Minibinder substitutions against bis(5'-adenosyl)-triphosphatase

The target is the enzyme bis(5'-adenosyl)-triphosphatase, and the binder covers a surface made from one of its strands and a neighboring helix, with a few loop residues at the rim. The strand offers its backbone for pairing, while the helix offers aromatic and polar side chains. The binder is an 86-residue minibinder that meets this surface mainly with its first strand and its second helix.

Target sequence: MSFRFGQHLIKPSVVFLKTELSFALVNRKPVVPGHVLVCPLRPVERFHDLRPDEVADLFQATQRVGTVVEKHFHGTSLTFSMQDGPEAGQTVKHVHVHVLPRKAGDFHRNDSIYEELQKHDKEDSPASWRSEEEMAAEAAALRVYFQ
Starting binder sequence: SNGLASFLKPGGILDKQLVIIIHTSEKDADYAIKAVTDWAENTQRKSYEEAGFTVLEYKKEIKRDPEEKKIVLHLRFIYRKRLRKN

Predicted structure:
Amino acid sequence: MSFRFGQHLIKPSVVFLKTELSFALVNRKPVVPGHVLVCPLRPVERFHDLRPDEVADLFQATQRVGTVVEKHFHGTSLTFSMQDGPEAGQTVKHVHVHVLPRKAGDFHRNDSIYEELQKHDKEDSPASWRSEEEMAAEAAALRVYFQ
Amino acid sequence: SNGLASFLKPGGILDKQLVIIIHTSEKDADYAIKAVTDWAENTQRKSYEEAGFTVLEYKKEIKRDPEEKKIVLHLRFIYRKRLRKN
Repeated sequence: MSFRFGQHLIKPSVVFLKTELSFALVNRKPVVPGHVLVCPLRPVERFHDLRPDEVADLFQATQRVGTVVEKHFHGTSLTFSMQDGPEAGQTVKHVHVHVLPRKAGDFHRNDSIYEELQKHDKEDSPASWRSEEEMAAEAAALRVYFQ
Repeated sequence: SNGLASFLKPGGILDKQLVIIIHTSEKDADYAIKAVTDWAENTQRKSYEEAGFTVLEYKKEIKRDPEEKKIVLHLRFIYRKRLRKN
């Protein structure tokens, strides 16, 4: 079984939650520890093309995921961020919500997260990626919270 | 299941704050605000009420920044886990 994120096939080993209409996966190049993604199962590019039930499922999953990563990664706050459309900084053509557990002093401004996401996408290289084994271990650890 | 909220004792208070940042066009901003707030007010709230919580307070703050193509939704619910009488 595999999941689709834009044109990428995602191995189940890096997925830690699947709901009726959404899934959550660990990040290959997290901006902060615990930076994960929540996506609808259907590879819809734009937010306005989601059905109301898909929006509801996506944000319910996002909230559940946020609670878990905040606890697991010892955050004290959460940033939820979505870029809708290429001019807004969307680089994978698939609706997704970034979930980032935050700690005091990790970024001076909340907009720094948005800028860092943009920079990471433009400067992406395999040398900066986490190993599949590291990603799978993180996903396995997160799955425990959803039993 | 609402993740970790199910571990609260009867009478416990849950302060659920969600800060959601959406970068989108002005044409899509109204839709995004409505879709997310509908989820919060109908789906999320209902799920907590069905899990044995009562809403004590709800506050919604929405800020738009058209120059940055950004909307920020700050949704806060204060819930109380209902008491068990049996």

In the starting model, binder strand 1 paired with target strand residues Phe80, Met82 and Asp84. Binder helix 2 lay over target residues Phe47, His48, Val55, Phe59, Gln60 and Gln63. At the edges, binder Asp28 formed a salt bridge with target Arg46, and binder Lys70 formed one with target Asp111.

Both the complexes and the binding outcomes below were computed from models, not measured at the bench, so whether any of these designs really binds is unknown. Each candidate was compared with the incumbent, the best design up to that point, and replaced it only if predicted binding improved.

1. The first candidate carried E61D, on binder strand 2. Predicted binding was unchanged, and the incumbent stayed. Neither the original glutamate nor the new aspartate had a lasting contact with the target. The substitution also kept the negative charge and only shortened the side chain, so a neutral result was probably to be expected.

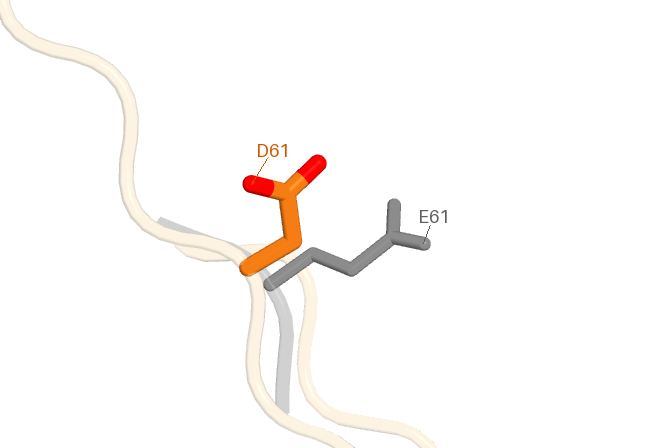
Close-up of E61D, with the old side chain in gray and the new one in orange; target residues would be blue, but none is close enough to be drawn. Only one of the repeated predictions is pictured each time, with dashes for its possible hydrogen bonds; only those that persist from model to model count as bonds in the text.

2. Next came D28R, at a helix 2 position on the rim of the interface. Predicted binding was reduced, and the incumbent stayed. Asp28 had formed a salt bridge with target Arg46 and a hydrogen bond with target His48. The model gave no reliable placement for the arginine version, but a positive charge facing Arg46 would probably repel it.

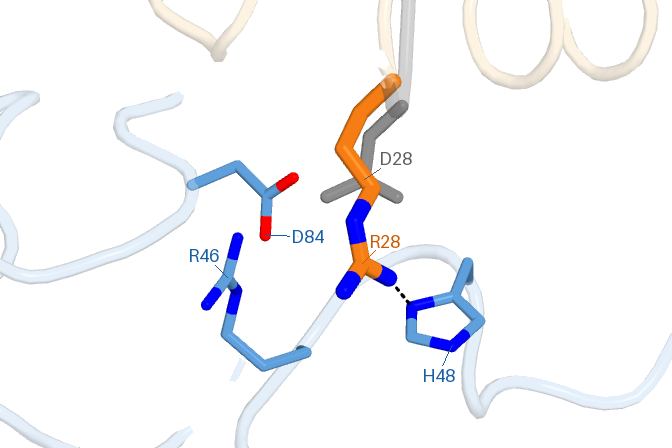
Close-up of D28R with target residues Arg46, His48 and Asp84.

3. W39S replaced a large aromatic residue on helix 2 with a small polar one. Predicted binding was unchanged, and the incumbent kept tryptophan. Trp39 had lain against target Ala56, Phe59, Gln60 and Gln63 and hydrogen-bonded to Gln60, whereas Ser39 made only slight contact with that area. The contacts do not explain why losing so much cost nothing, though small shifts elsewhere, such as binder Val36 reaching target Phe47, may have compensated.

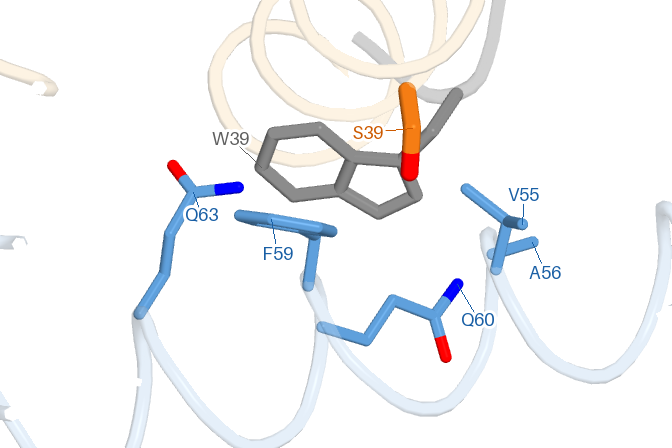
Close-up of W39S with target residues Val55, Ala56, Phe59, Gln60 and Gln63.

4. The candidate S1Y changed the first residue of the binder, in a loop. Predicted binding was unchanged, so the incumbent remained. Ser1 had made only marginal contact with target Arg64, while Tyr1 rested against target Val68. The larger side chain found a new neighbor, but a single contact at the chain end was probably too peripheral to matter.

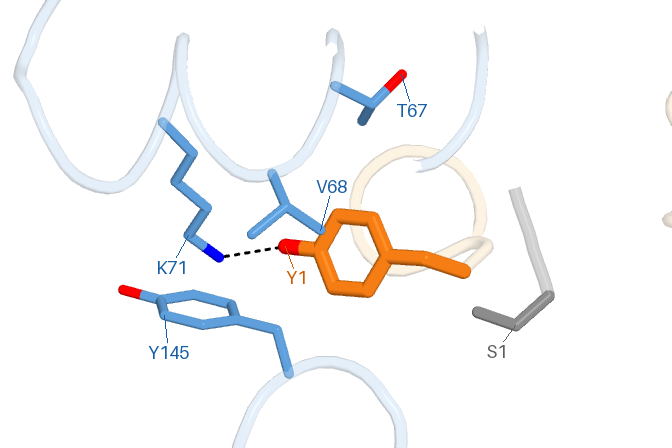
Close-up of S1Y, with the old binder laid onto the new pose, showing target residues Thr67, Val68, Lys71 and Tyr145.

5. A32Q placed a longer, polar side chain on helix 2. It was predicted to destabilize the complex strongly, and the incumbent stayed. Ala32 had sat against target Phe47. No dependable pose emerged for the glutamine version, so its contacts cannot be read. A likely reason is that glutamine is too bulky and too polar for a spot where a small alanine met an aromatic ring.

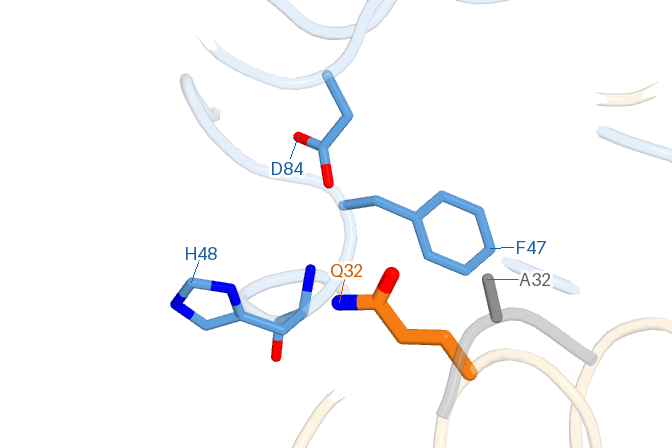
Close-up of A32Q with target residues Phe47, His48 and Asp84.

6. Y31L exchanged an aromatic side chain on helix 2 for an aliphatic one. Predicted binding was greatly reduced, leaving the incumbent in place. Tyr31 had packed against target Phe47 and His48, and its side chain had hydrogen-bonded to the backbone of target Leu50. Leucine is hydrophobic but has neither a ring nor a hydroxyl, which probably accounts for the loss, although the new complex was modeled too uncertainly to show it.

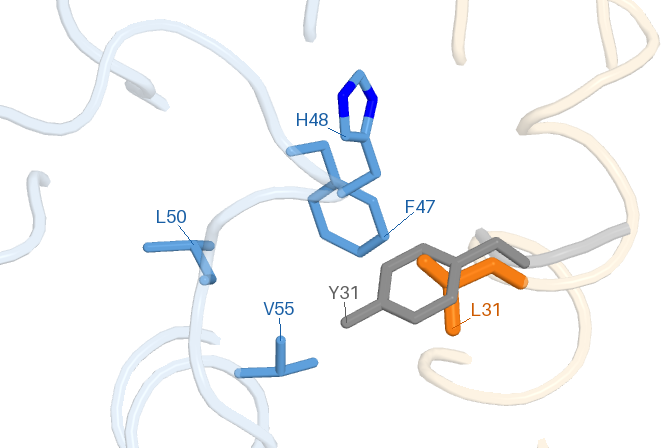
Close-up of Y31L with target residues Phe47, His48, Leu50 and Val55.

7. H23N altered the middle of the interface, on strand 1. Predicted binding was reduced, and the incumbent stayed. His23 had paired through its backbone with target Met82 and Asp84, with its side chain against target Gln83 and Tyr114. Asn23 kept the pairing and even gained hydrogen bonds to Gln83 and Tyr114. The local contacts therefore do not explain the drop; a few contacts were lost elsewhere, including binder Ile20 with target Phe59.

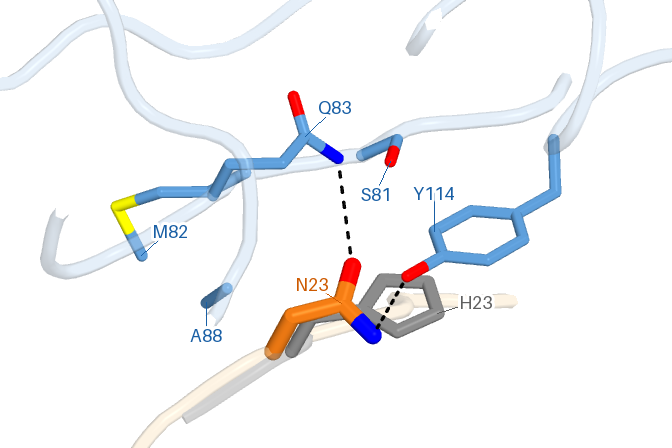
Close-up of H23N with target residues Ser81, Met82, Gln83, Ala88 and Tyr114.

8. L18W put a much larger hydrophobic residue on strand 1. The outcome was reduced predicted binding, and the incumbent was retained. Leu18 had packed on target Phe80, while Trp18 touched both Phe80 and target Gln63. The extra contact did not pay off, perhaps because the bulk disturbed its surroundings: binder Lys16 lost its packing on Gln63.

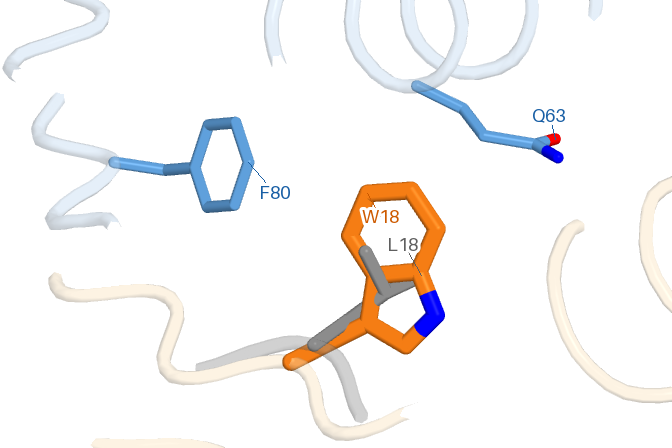
Close-up of L18W with target residues Gln63 and Phe80.

9. S1T returned to the first residue with a more modest change. Predicted binding was unchanged, and the incumbent stayed. The slight contact between Ser1 and target Arg64 disappeared, and Thr1 found no steady partner. Together with S1Y, this suggests that the position has little influence on the interface.

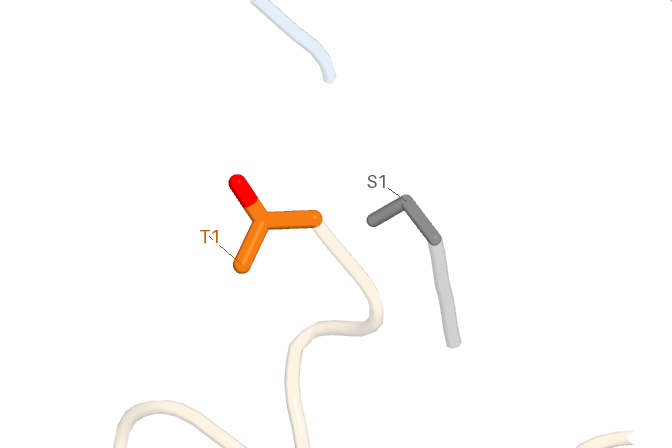
Close-up of S1T, with no target residue close enough to be drawn.

10. Q44K introduced a positive charge near the end of helix 2. Predicted binding was reduced, so the incumbent held. Gln44 had packed on target Gln63, whereas Lys44 only grazed Gln60 and Gln63. A charged side chain probably gains little beside these neutral residues, which offer it no opposite charge.

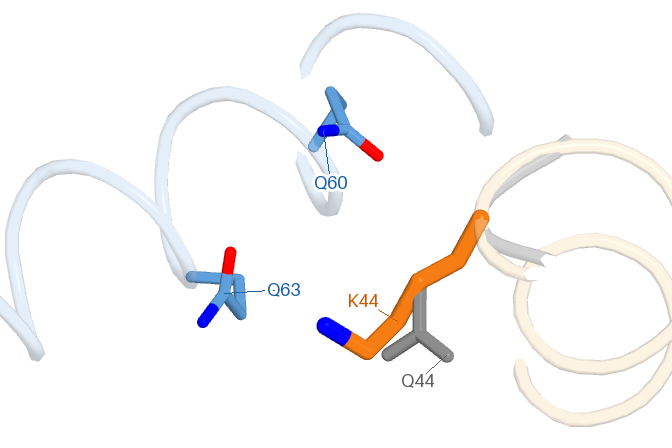
Close-up of Q44K with target residues Gln60 and Gln63.

11. I22V trimmed a strand 1 side chain by a single carbon. Even so, it was predicted to destabilize the complex strongly, and the incumbent stayed. Ile22 had packed on target Met82. The smaller valine probably fills that contact less well, but the modeled pose was not trustworthy, and the contacts do not explain why so small a change had so large an effect.

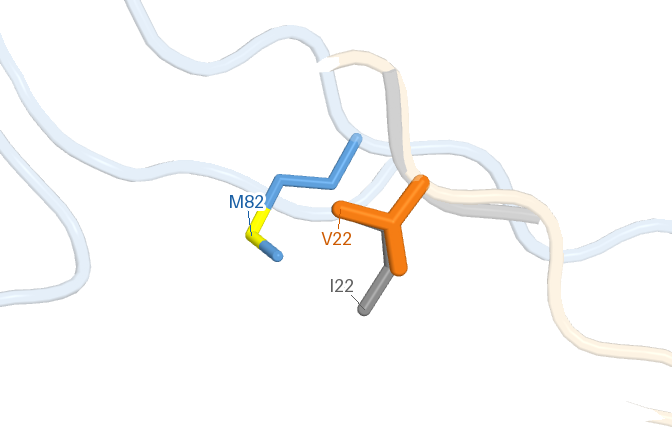
Close-up of I22V with target residue Met82.

12. D28Q revisited the rim position, this time with a neutral side chain. Predicted binding was reduced, and the incumbent kept aspartate. Gln28 preserved both the hydrogen bond to target His48 and the packing on it, but the salt bridge with target Arg46 was gone. This points to the negative charge as the valuable feature here, in line with the result for D28R.

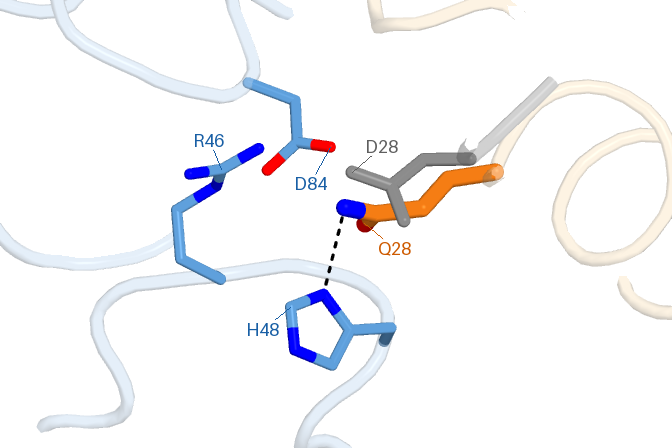
Close-up of D28Q with target residues Arg46, His48 and Asp84.

13. L4Y changed a residue on helix 1, at the edge of the interface. Predicted binding was reduced, and the incumbent stayed. Leu4 had packed on target Thr67 and Lys71, while Tyr4 had no steady contact with the target. The larger, more polar ring probably suited this edge less well than leucine did.

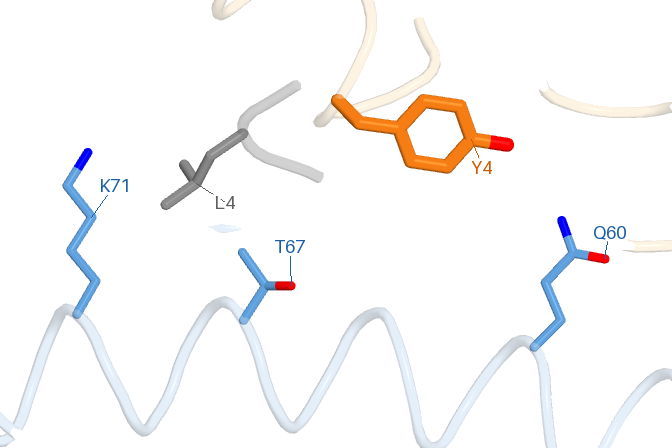
Close-up of L4Y with target residues Gln60, Thr67 and Lys71.

14. Y79F removed a hydroxyl group from a strand 3 residue. Predicted binding was improved, and this candidate became the new incumbent. Neither Tyr79 nor Phe79 had a steady contact with the target, so the interface does not explain the gain. An effect within the binder itself is possible, but the contacts cannot confirm it.

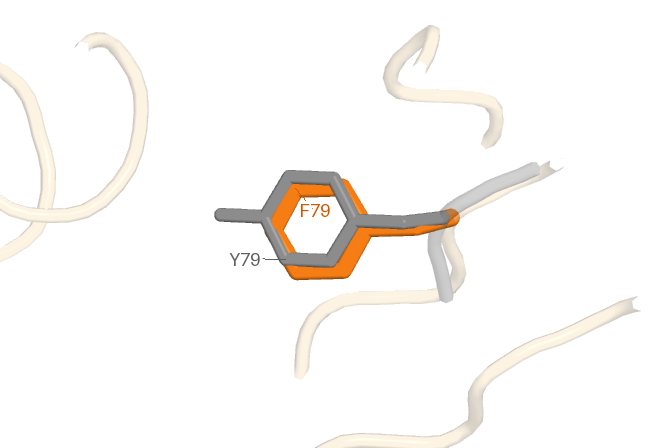
Close-up of Y79F, with no target residue close enough to be drawn.

15. Q44L, built on the Y79F design, put a hydrophobic residue at a helix 2 position already tried with lysine. It was predicted to stabilize the complex and became the incumbent. Gln44 had packed on and hydrogen-bonded to target Gln63; Leu44 kept only the packing. Binder Lys16 now hydrogen-bonded to Gln63 and binder Ser47 to target Gln60, which may have more than made up for the lost bond.

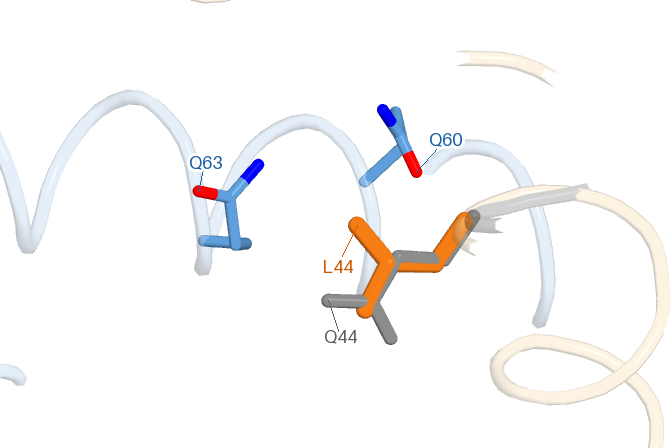
Close-up of Q44L with target residues Gln60 and Gln63.

16. S47L brought a second leucine to the same end of helix 2. Predicted binding was greatly reduced, and the incumbent stayed. Ser47 had hydrogen-bonded to target Gln60, while Leu47 could only pack against it. Losing a polar partner for Gln60 is a plausible reason, though the drop seems large for one hydrogen bond.

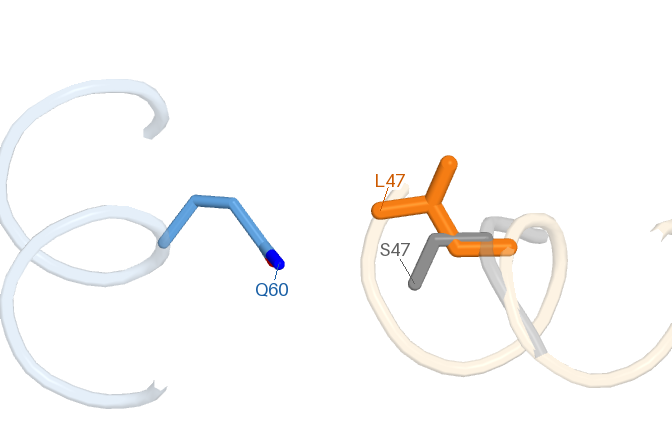
Close-up of S47L with target residue Gln60.

17. L4I swapped one aliphatic residue for another on helix 1. Predicted binding was unchanged, and the incumbent stayed. Leu4 had packed on target Thr67, and Ile4 made only a faint contact there. The two side chains are alike in size and greasiness, which probably explains why this edge contact could weaken without visible cost.

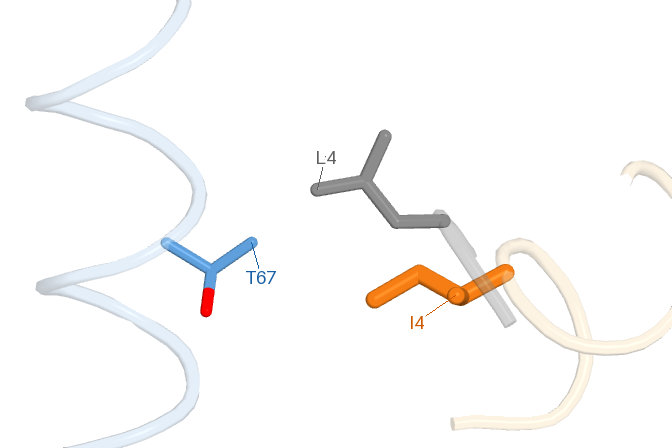
Close-up of L4I with target residue Thr67.

18. Y31D put a small, negatively charged side chain where helix 2 had its tyrosine. Predicted binding was greatly reduced, and the incumbent stayed. Tyr31 had still been packing on target Phe47 and His48 and hydrogen-bonding to the backbone of Leu50. The aspartate version had no well-defined pose, but it lacks the ring that covered those residues, the same deficit as in Y31L.

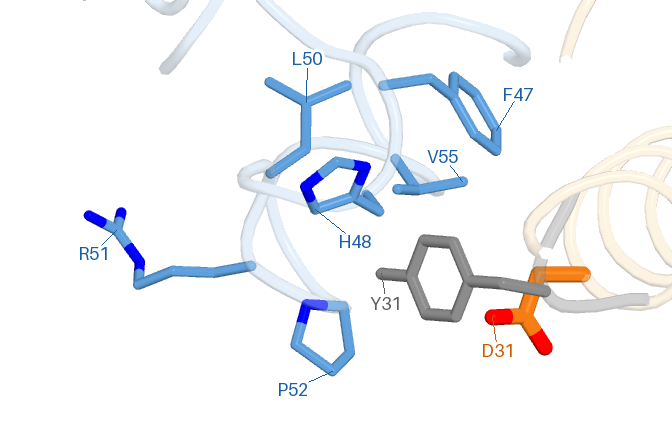
Close-up of Y31D with target residues Phe47, His48, Leu50, Arg51, Pro52 and Val55.

19. V36I added a single carbon to a hydrophobic residue on helix 2. Predicted binding was improved, and the candidate became the incumbent. Val36 had packed on target Phe59, and Ile36 reached both Phe59 and Phe47. The slightly larger side chain probably covers more of this aromatic patch, which would outweigh the contact that binder Ala35 lost with Phe47.

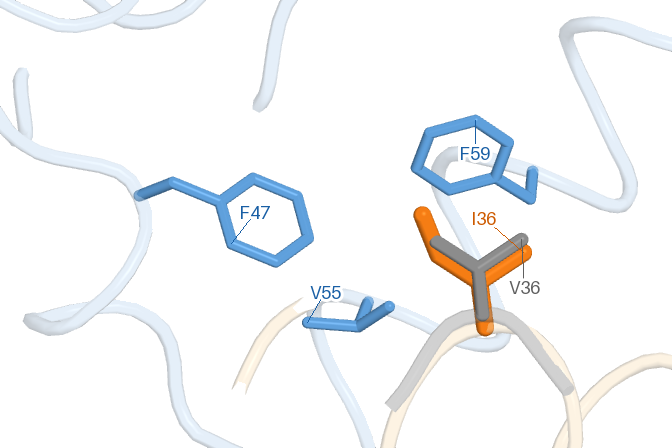
Close-up of V36I with target residues Phe47, Val55 and Phe59.

The best design overall was therefore the start plus Y79F/Q44L/V36I, and its predicted binding was far better than that of the start.

Final binder sequence: SNGLASFLKPGGILDKQLVIIIHTSEKDADYAIKAITDWAENTLRKSYEEAGFTVLEYKKEIKRDPEEKKIVLHLRFIFRKRLRKN

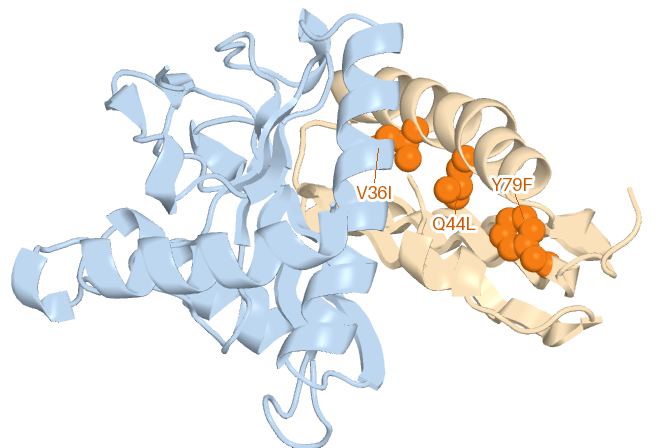
The whole final complex, with the target in pale blue, the binder in pale orange and the side chains that differ from the start as orange spheres.

What this target wants from a binder, as far as these predictions go, is a strand that pairs with its own and a helix that fits its aromatic patch. On binder strand 1, the predictions favored isoleucine at 22 against target Met82, leucine over tryptophan at 18 against Phe80, and histidine over asparagine at 23.

On helix 2, they favored tyrosine at 31, where both leucine and aspartate failed badly, and a small alanine at 32 beside Phe47. Isoleucine at 36 did better than valine by reaching both Phe47 and Phe59. Position 28 called for a negative charge opposite Arg46, since a neutral side chain and a positive one both did worse.

The far end of helix 2 needs more care. Leucine at 44 was favored over glutamine, and lysine did worse than glutamine in the earlier background, yet leucine at 47 was strongly disfavored where serine could hydrogen-bond to Gln60. Greasiness helped at one position and hurt at its neighbor.

Positions 1 and 61 tolerated what was tried, and position 4 accepted isoleucine but not tyrosine. Trp39 looked important from its contacts, yet serine was predicted to do equally well, so a long contact list is not proof of importance. The gain from Y79F, away from the interface, is worth keeping but remains unexplained. The main things to avoid are bulk or polarity against Phe47 at position 32, loss of the ring at 31, and loss of the negative charge at 28.